# Fitting a minibinder to a deaminase domain

A tyrosine on one of the target's strands marks this site: the starting binder pairs a strand with its backbone and rests a helix against its side chain. The target is a CMP/dCMP-type deaminase domain-containing protein from the Terrabacteria group, and the binder has 65 residues. All structures and effects here come from a model's predictions, not from measurement.

Target sequence: MEDHNRVASGDHTRHPEFELARWAANHLSPEERAQTTVYTSGEHCPMCAAAHGWVKLGRIVYAASSSQLAEWLQEFGVKPPRVRTLLIQEVITETEIIGPVPEFTEEIRELHRRFYGRKRAEG

Starting binder sequence: MKIYAFLGRIYLDEEGQSVSTLVSEEEIEVENEEEAKEVVKELFKKLENGEAVVLIKPKNKEENQ

Predicted structure:
């Protein structure tokens, strides 16, 4: 049983990075946005990267890359999405992007491994 | 300086669709960037099956938070 109020009834675009970008557009001035640093545990997907760029948020620091996640998910037997694995740099310009951060790699991989292992066991 | 943290659960379902839920939104005040990074590390450790996204806004202009 899905536990929260049902993932907004099929709104598959509500990624945390996307929500943050929309929040910033409505709560911060353009000057404030430009001075931000956005840390994320996973690299922005193309939708989220574009939102970051349109809002003109500042530097991005991501711990695990989309390529790493894609490799892990394949290893875990998870069906890939229709959304291509693009680098943030392939989607937006004029933005400092730092990542992956190796010190987090194993910890983040293990979180995903445990989650997907649990979902398979539950059927 | 201020941290705006958006913690969410995000995963792919059996059809390859992303399923996401915003778990929390937090505003945290820290002294400097070093403290901010430590908070980020702690938030990243809380996630069982999700993604942490954290925005850091420096204090050099305090007018709008």
């Amino acid at each position: 049983m899905e536990d929260h109020n049902r993932v907004a009834s099929g709104d598959h675009t509500r990624h945390p990075e996307f929500e943050l970008a929309r929040w910033a557009a409505n709560h911060l001035s353009p000057e404030e946005r430009a001075q931000t640093t956005v840390y994320t545990s996973g690299e922005h997907c193309p939708m989220c990267a574009a939102a970051h760029g349109w809002v003109k948020l500042g530097r991005i620091v991501y711990a695990a890359s989309s390529s790493q996640l894609a490799e892990w998910l394949q290893e875990f037997g998870v069906k890939p999405p229709r959304v291509r694995t693009l680098l943030i740099q392939e989607v937006i310009t004029e933005t400092e992007i730092i990542g992956p951060v190796p010190e987090f790699t194993e910890e983040i991989r293990e979180l995903h491994r445990r989650f997907y292992g649990r979902k398979r066991a539950e059927g | 300086m201020k941290i705006y943290a958006f913690l969410g659960r995000i995963y792919l379902d059996e059809e390859g669709q992303s399923v996401s839920t915003l778990v929390s939104e937090e505003e945290i005040e820290v002294e400097n960037e070093e403290e901010a990074k430590e908070v980020v590390k702690e938030l990243f450790k809380k996630l069982e099956n999700g993604e942490a996204v954290v925005l850091i806004k420096p204090k050099n202009k305090e007018e709008n938070q």

That tyrosine is the target's Y39. At the start, the binder's third strand pairs with target residues T37 to S41, while F44 on the binder's helix lies against Y39, T40, S41, A63 and F104. From the binder's first strand, Y4 and F6 meet the target's W23. Each step makes a mutation in the binder and compares the result with the best design so far.

## The binder's second strand

If S20P goes into the binder's second strand, is the predicted complex more or less stable? Much more stable, and the mutation is carried forward. S20 hydrogen-bonds to the backbone of the target's R14, whereas P20 gives up that bond and rests against the target's H15. The binder's I10 also moves from H15 to F115, and its Q17 reaches K79. Proline restricts the backbone and offers a nonpolar ring, which may settle this strand in a more favorable position.

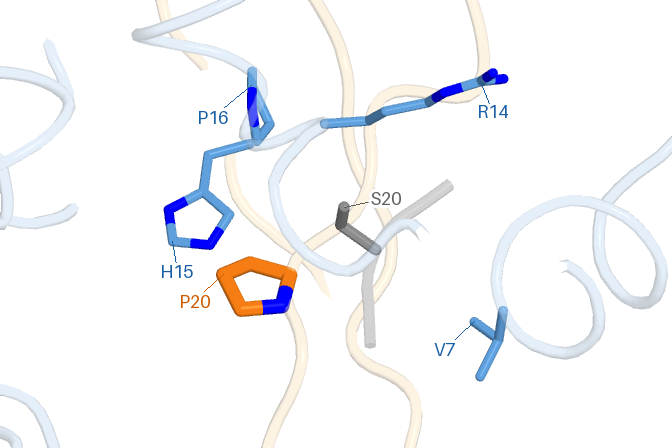
S20P beside target residues R14, H15 and P16, with the old side chain in gray, the new one in orange and the target's residues in blue. In every panel, a dashed line is a polar contact in that particular model; the text counts only contacts that most of the models share.

Does V23I, farther along that strand, help or impair predicted binding? It impairs it severely, so valine stays. Neither side chain keeps up any contact with the target, and direct contacts therefore do not explain the loss. Elsewhere, the binder's I10 leaves the target's F115 for H15 and P16, and Q17 loses K79. The extra carbon may act indirectly, by altering how the binder's strand sits.

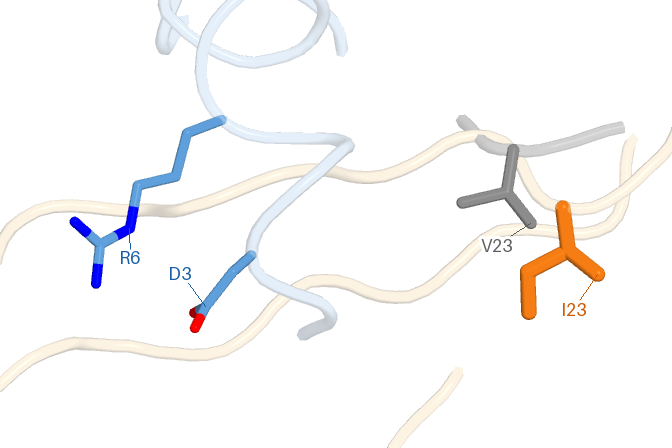
V23I, shown with target residues D3 and R6.

Briefly, what does Q17R, at the other end of the strand, do to predicted binding? Essentially nothing, and glutamine stays. Both side chains lie against the target's K79 and hydrogen-bond to the backbone of P80. Arginine also brings positive charge near the target's K79 and R82, and the binder's E15 loses its salt bridge to K79. Any cost from these changes seems small or offset.

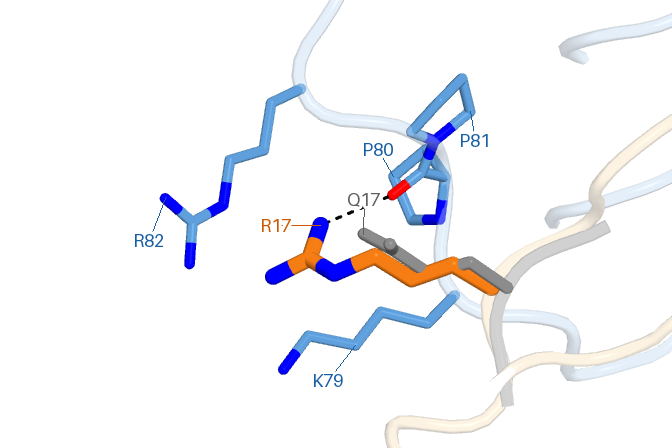
Q17R beside target residues K79, P80, P81 and R82.

## The loop after the binder's helix

With N49P in this loop, would the modelled complex be more or less stable? More stable, and the best design so far now carries S20P/N49P. N49 touches only the target's F115, while P49 fits against L111, R114 and F115, a largely nonpolar stretch of helix that suits its ring.

The binder's third strand also appears to slide by one residue. V53 now pairs with the backbone of the target's S41, and V54 reaches P16, which V53 touches in the starting design. The gain could come from the proline's own contacts, from this new alignment or from both.

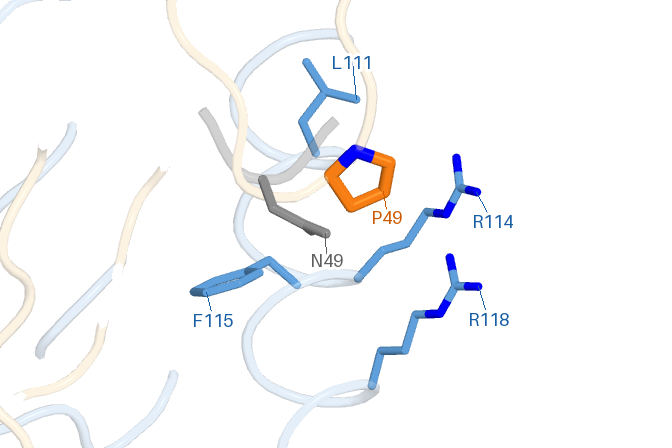
N49P beside target residues L111, R114, F115 and R118.

## Where the strands meet the target

Does L22H, in the binder's second strand, help or impair predicted binding? It impairs it heavily and is dropped. L22 uses its backbone to hydrogen-bond with the target's R6 and R14, and its side chain nestles against P16 and E19. H22 holds none of these contacts, and the binder sits differently on the target. Histidine has the same backbone groups, so the lost bonds suggest that leucine's nonpolar side chain helps hold the backbone in place.

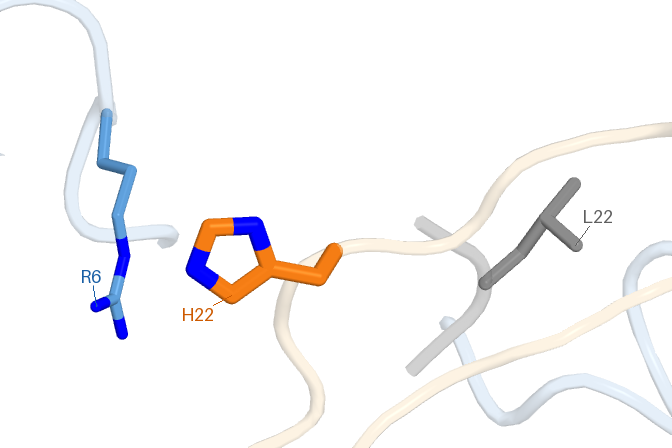
L22H near target residue R6, with the old binder superimposed on the new pose.

What about V54P, in the binder's third strand, and predicted binding? It falls sharply, so valine is kept. V54 fits among the target's P16, E17, L20 and T40, whereas P54 only grazes Y39 and T40 in a displaced binder. Proline lacks a backbone NH and fits poorly within a regular sheet, so it probably distorts the pairing strand as well as vacating valine's place.

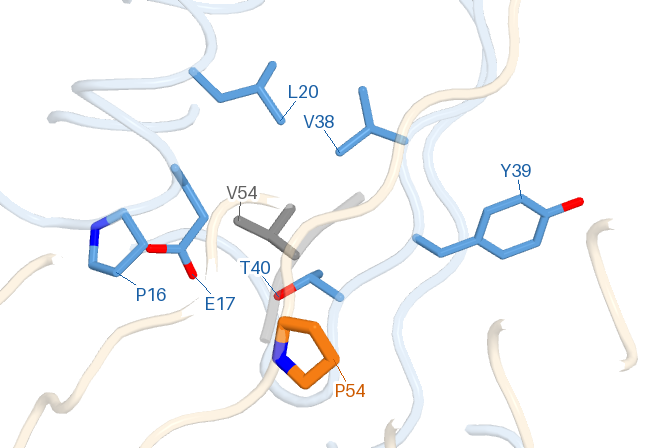
V54P with target residues P16, E17, L20, V38, Y39 and T40.

If T21R goes into the second strand, is the complex expected to be more or less stable? About equally stable, so threonine remains. T21 leans on the target's R6, while R21 loses that contact and puts its charge near the target's R14. A long, flexible side chain may turn toward water, which could explain why the like charges cost so little.

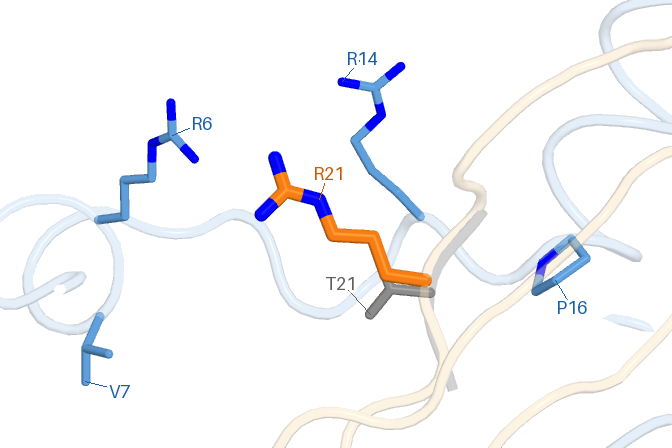
T21R with target residues R6, V7, R14 and P16.

Does L55R, in the third strand, help or impair modelled binding? It impairs it greatly, and leucine stays. L55 pairs with the backbone of the target's Y39 and also lies against that residue. R55 does neither, merely brushing T36 and T37 as the binder changes position. A charged group is probably a poor replacement for leucine beside this aromatic ring, and the target's nearby R59 may add repulsion.

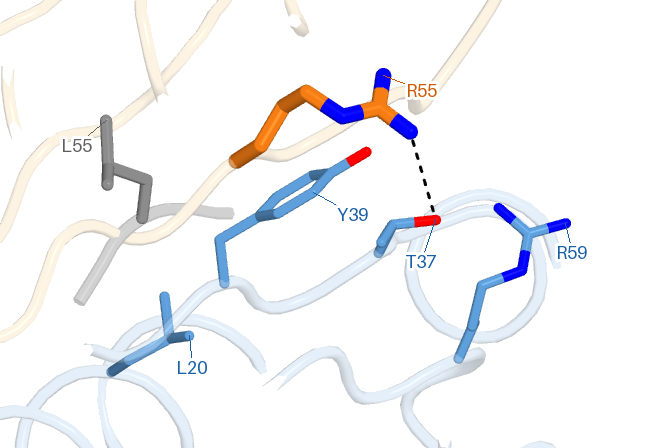
L55R with target residues L20, T37, Y39 and R59.

## The second strand and the loop beyond the helix

Briefly, how does Q17R affect predicted binding now that P49 is present? It has no clear effect and is not adopted. In this design Q17 touches just the target's K79. Arginine keeps that contact, reaches R82 and restores the hydrogen bond to the backbone of P80. Its positive charge sits near both K79 and R82, however, which may cancel the benefit.

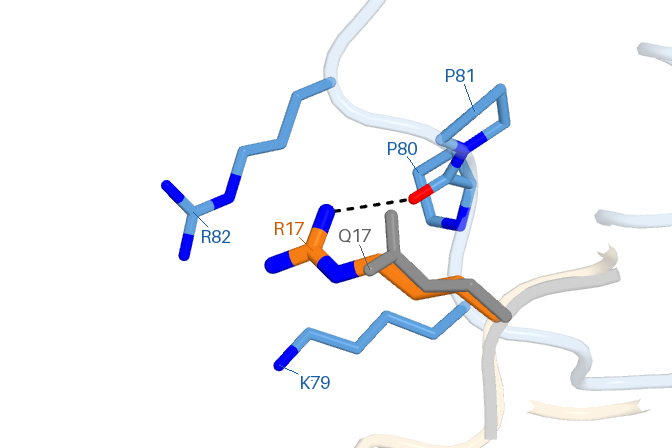
Q17R with target residues K79, P80, P81 and R82.

Would L22N, in the second strand, make the predicted complex more or less stable? Less stable, so leucine is retained. Asparagine loses the backbone bonds to the target's R6 and R14 along with the contacts to P16 and E19, and the binder moves. Both a small polar amide and a larger polar ring thus fare worse than leucine, which points to a need for nonpolar bulk here.

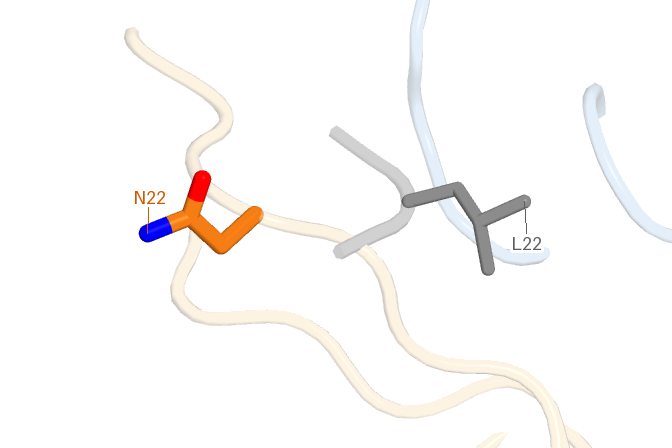
L22N, with the old binder superimposed on the new pose and no target residue near enough to draw.

Does P20S, which restores the starting residue, help or impair predicted binding? It impairs it badly, and proline stays. Serine regains the hydrogen bond to the backbone of the target's R14 and still touches H15. Yet the binder's I10 loses F115, Y11 loses V7 and S18 loses its hydrogen bond to Y116. Since either residue can reach H15, proline's advantage probably lies in shaping the backbone and positioning its neighbors.

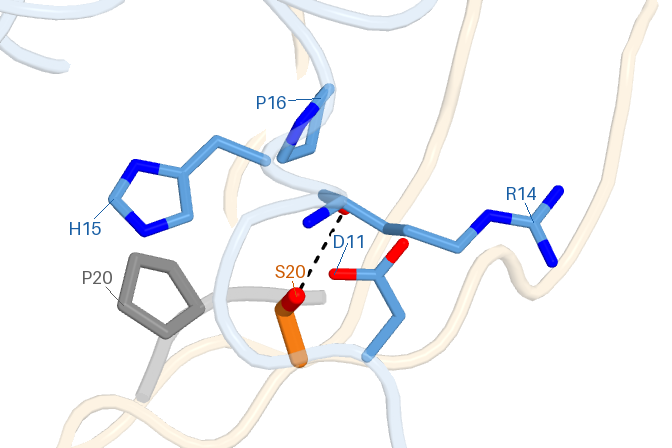
P20S with target residues D11, R14, H15 and P16.

What does E48N, in the loop after the helix, mean for predicted binding? It weakens it, so glutamate is kept. E48 only skims the target's L111, and N48 has no lasting contact. The larger changes are nearby: the binder's P49 loses L111 and R114, and V53 loses its backbone pairing with S41. Glutamate may therefore matter for the loop's shape more than for anything it touches.

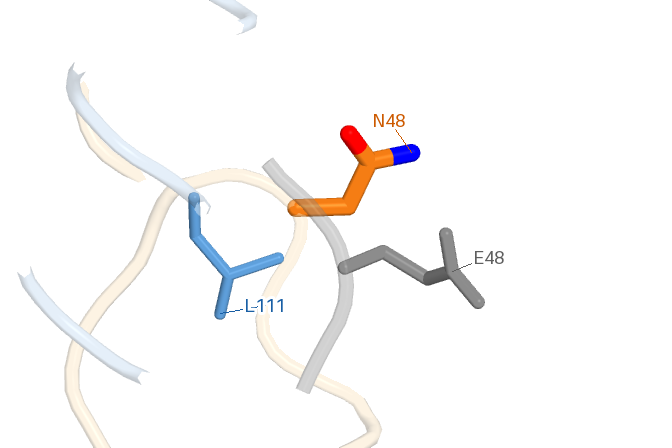
E48N beside target residue L111.

If T21S goes into the second strand, does the computed complex become more or less stable? It is about equally stable, and threonine remains. Removing the methyl group gives up the contact with the target's R6, leaving only a light touch on R14 and P16. Arginine and serine both lose R6 without a clear penalty, so that side-chain contact seems dispensable.

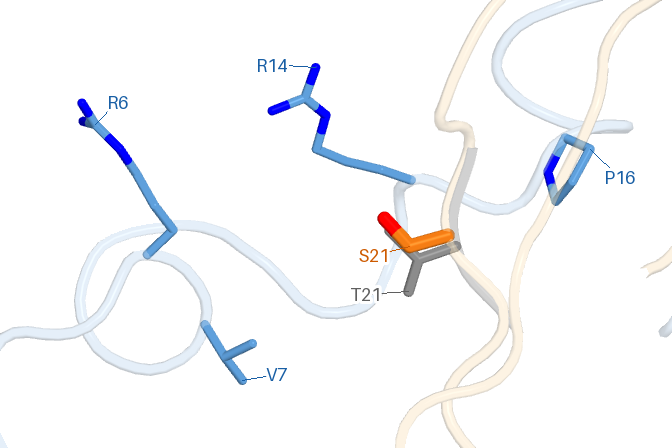
T21S with target residues R6, V7, R14 and P16.

## The binder's helix and the rim of the site

Does K37L, on the binder's helix, help or impair predicted binding? Neither, and lysine stays. Both side chains only graze the target's Y39, although the binder's K45 gains a contact with F104. Leucine can suit an aromatic neighbor, but from this position it seems to bury too little surface to matter.

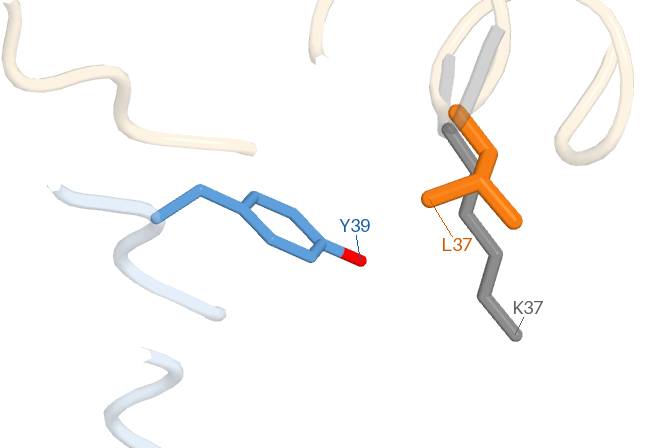
K37L beside target residue Y39.

Briefly, what does Y11M, in the first strand, do to modelled binding? It leaves it about the same and is not carried forward. Y11 rests on the target's V7, while methionine finds no regular partner. The contact between the ring and V7 apparently contributes little.

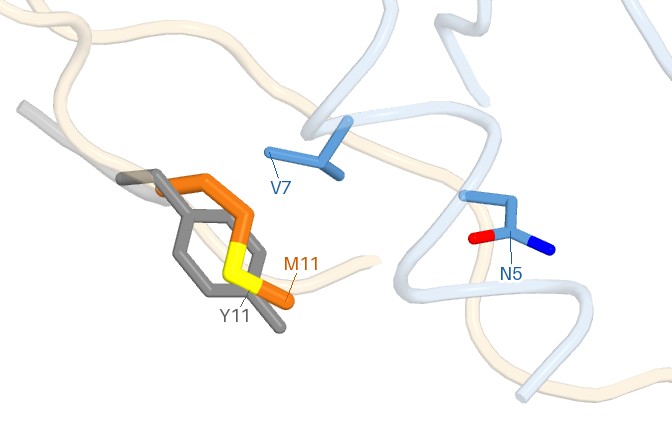
Y11M with target residues N5 and V7.

With E15D in the loop between the first and second strands, is the predicted complex more or less stable? About as stable as before, so glutamate remains. E15 only just reaches the target's K79, and the shorter aspartate keeps the charge but loses the contact. Such a marginal pairing, probably exposed to water, would be expected to add little.

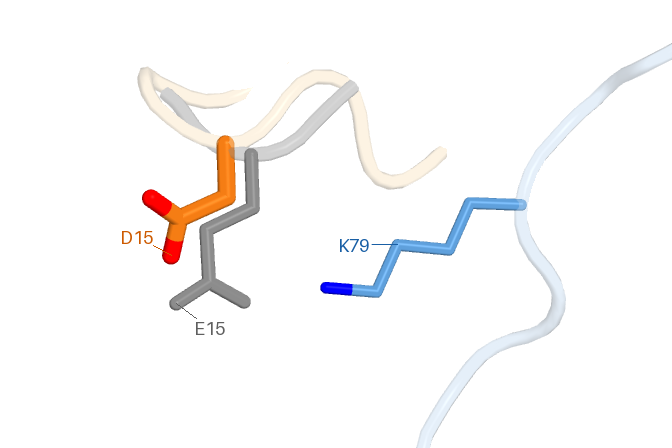
E15D beside target residue K79.

Does S18V, in the second strand, help or impair predicted binding? Binding is left intact in the model, and serine is kept. S18 hydrogen-bonds to the target's Y116, whereas valine makes nonpolar contact with Y116 and L73. The binder's K45 also picks up F104. Tyrosine offers both a hydroxyl and a ring, so the two ways of meeting it may be worth about the same.

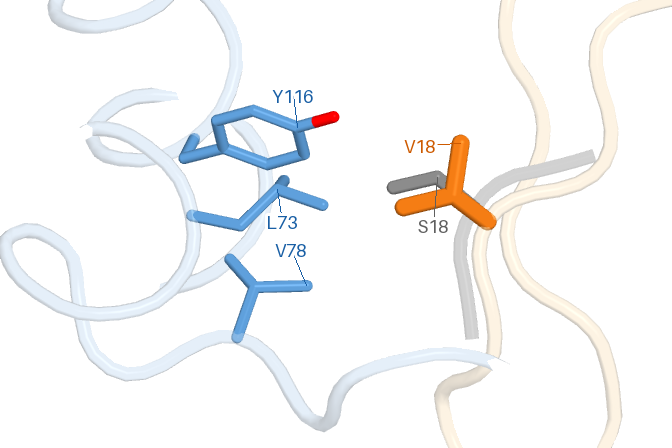
S18V with target residues L73, V78 and Y116.

And K37R, on the helix: what happens to predicted binding? There is no clear change, so lysine stays. Arginine, like lysine, makes only glancing contact with the target's Y39, and the binder's K45 again gains F104. With leucine also tolerated, this position seems to depend on neither charge nor a close fit.

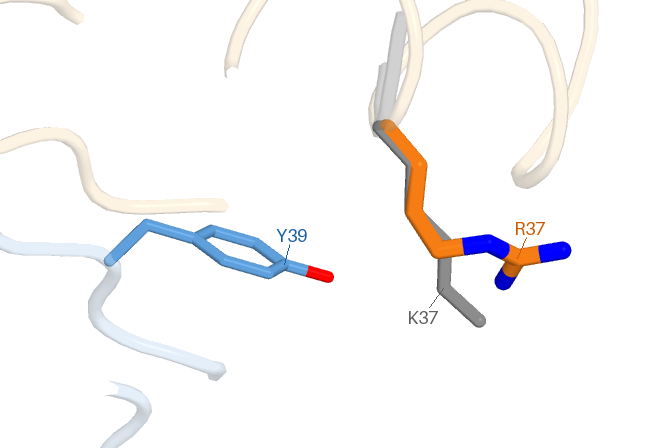
K37R beside target residue Y39.

## What this target asks of a binder

The best design overall carries S20P/N49P. It is predicted to bind far better than the starting binder, and the model is confident of its interface.

Final binder sequence: MKIYAFLGRIYLDEEGQSVPTLVSEEEIEVENEEEAKEVVKELFKKLEPGEAVVLIKPKNKEENQ

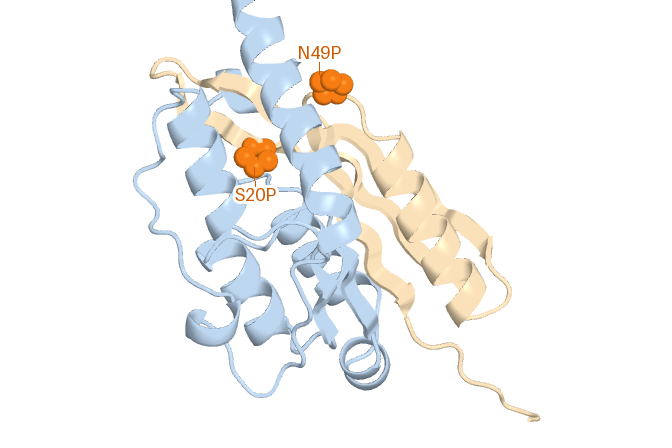
The whole final complex, with the target in pale blue, the binder in pale orange and the side chains that differ from the start as orange spheres.

The predictions favor a regular binder strand paired with the target's T37 to S41 and bearing nonpolar side chains. The binder's V54 fits against P16, E17, L20 and T40, and its L55 lies on Y39. Its I56, F44, Y4 and F6 extend the contact around the target's L20, W23, Y39 and F104, though no step tests them.

On either side of that strand, the predictions favor prolines: P20 by the target's H15, and P49 against L111, R114 and F115. They also favor leucine at binder position 22, whose side chain meets P16 and E19 while its backbone bonds to R6 and R14. The binder's V23 and E48 are worth keeping despite having little direct contact, while positions 11, 15, 17, 18, 21 and 37 accept the substitutions tried without clear gain or loss.

The changes to avoid, as modelled, are proline at binder position 54 within the pairing strand, arginine at 55 beside the target's Y39, polar side chains at 22, a return to serine at 20, isoleucine at 23 and asparagine at 48.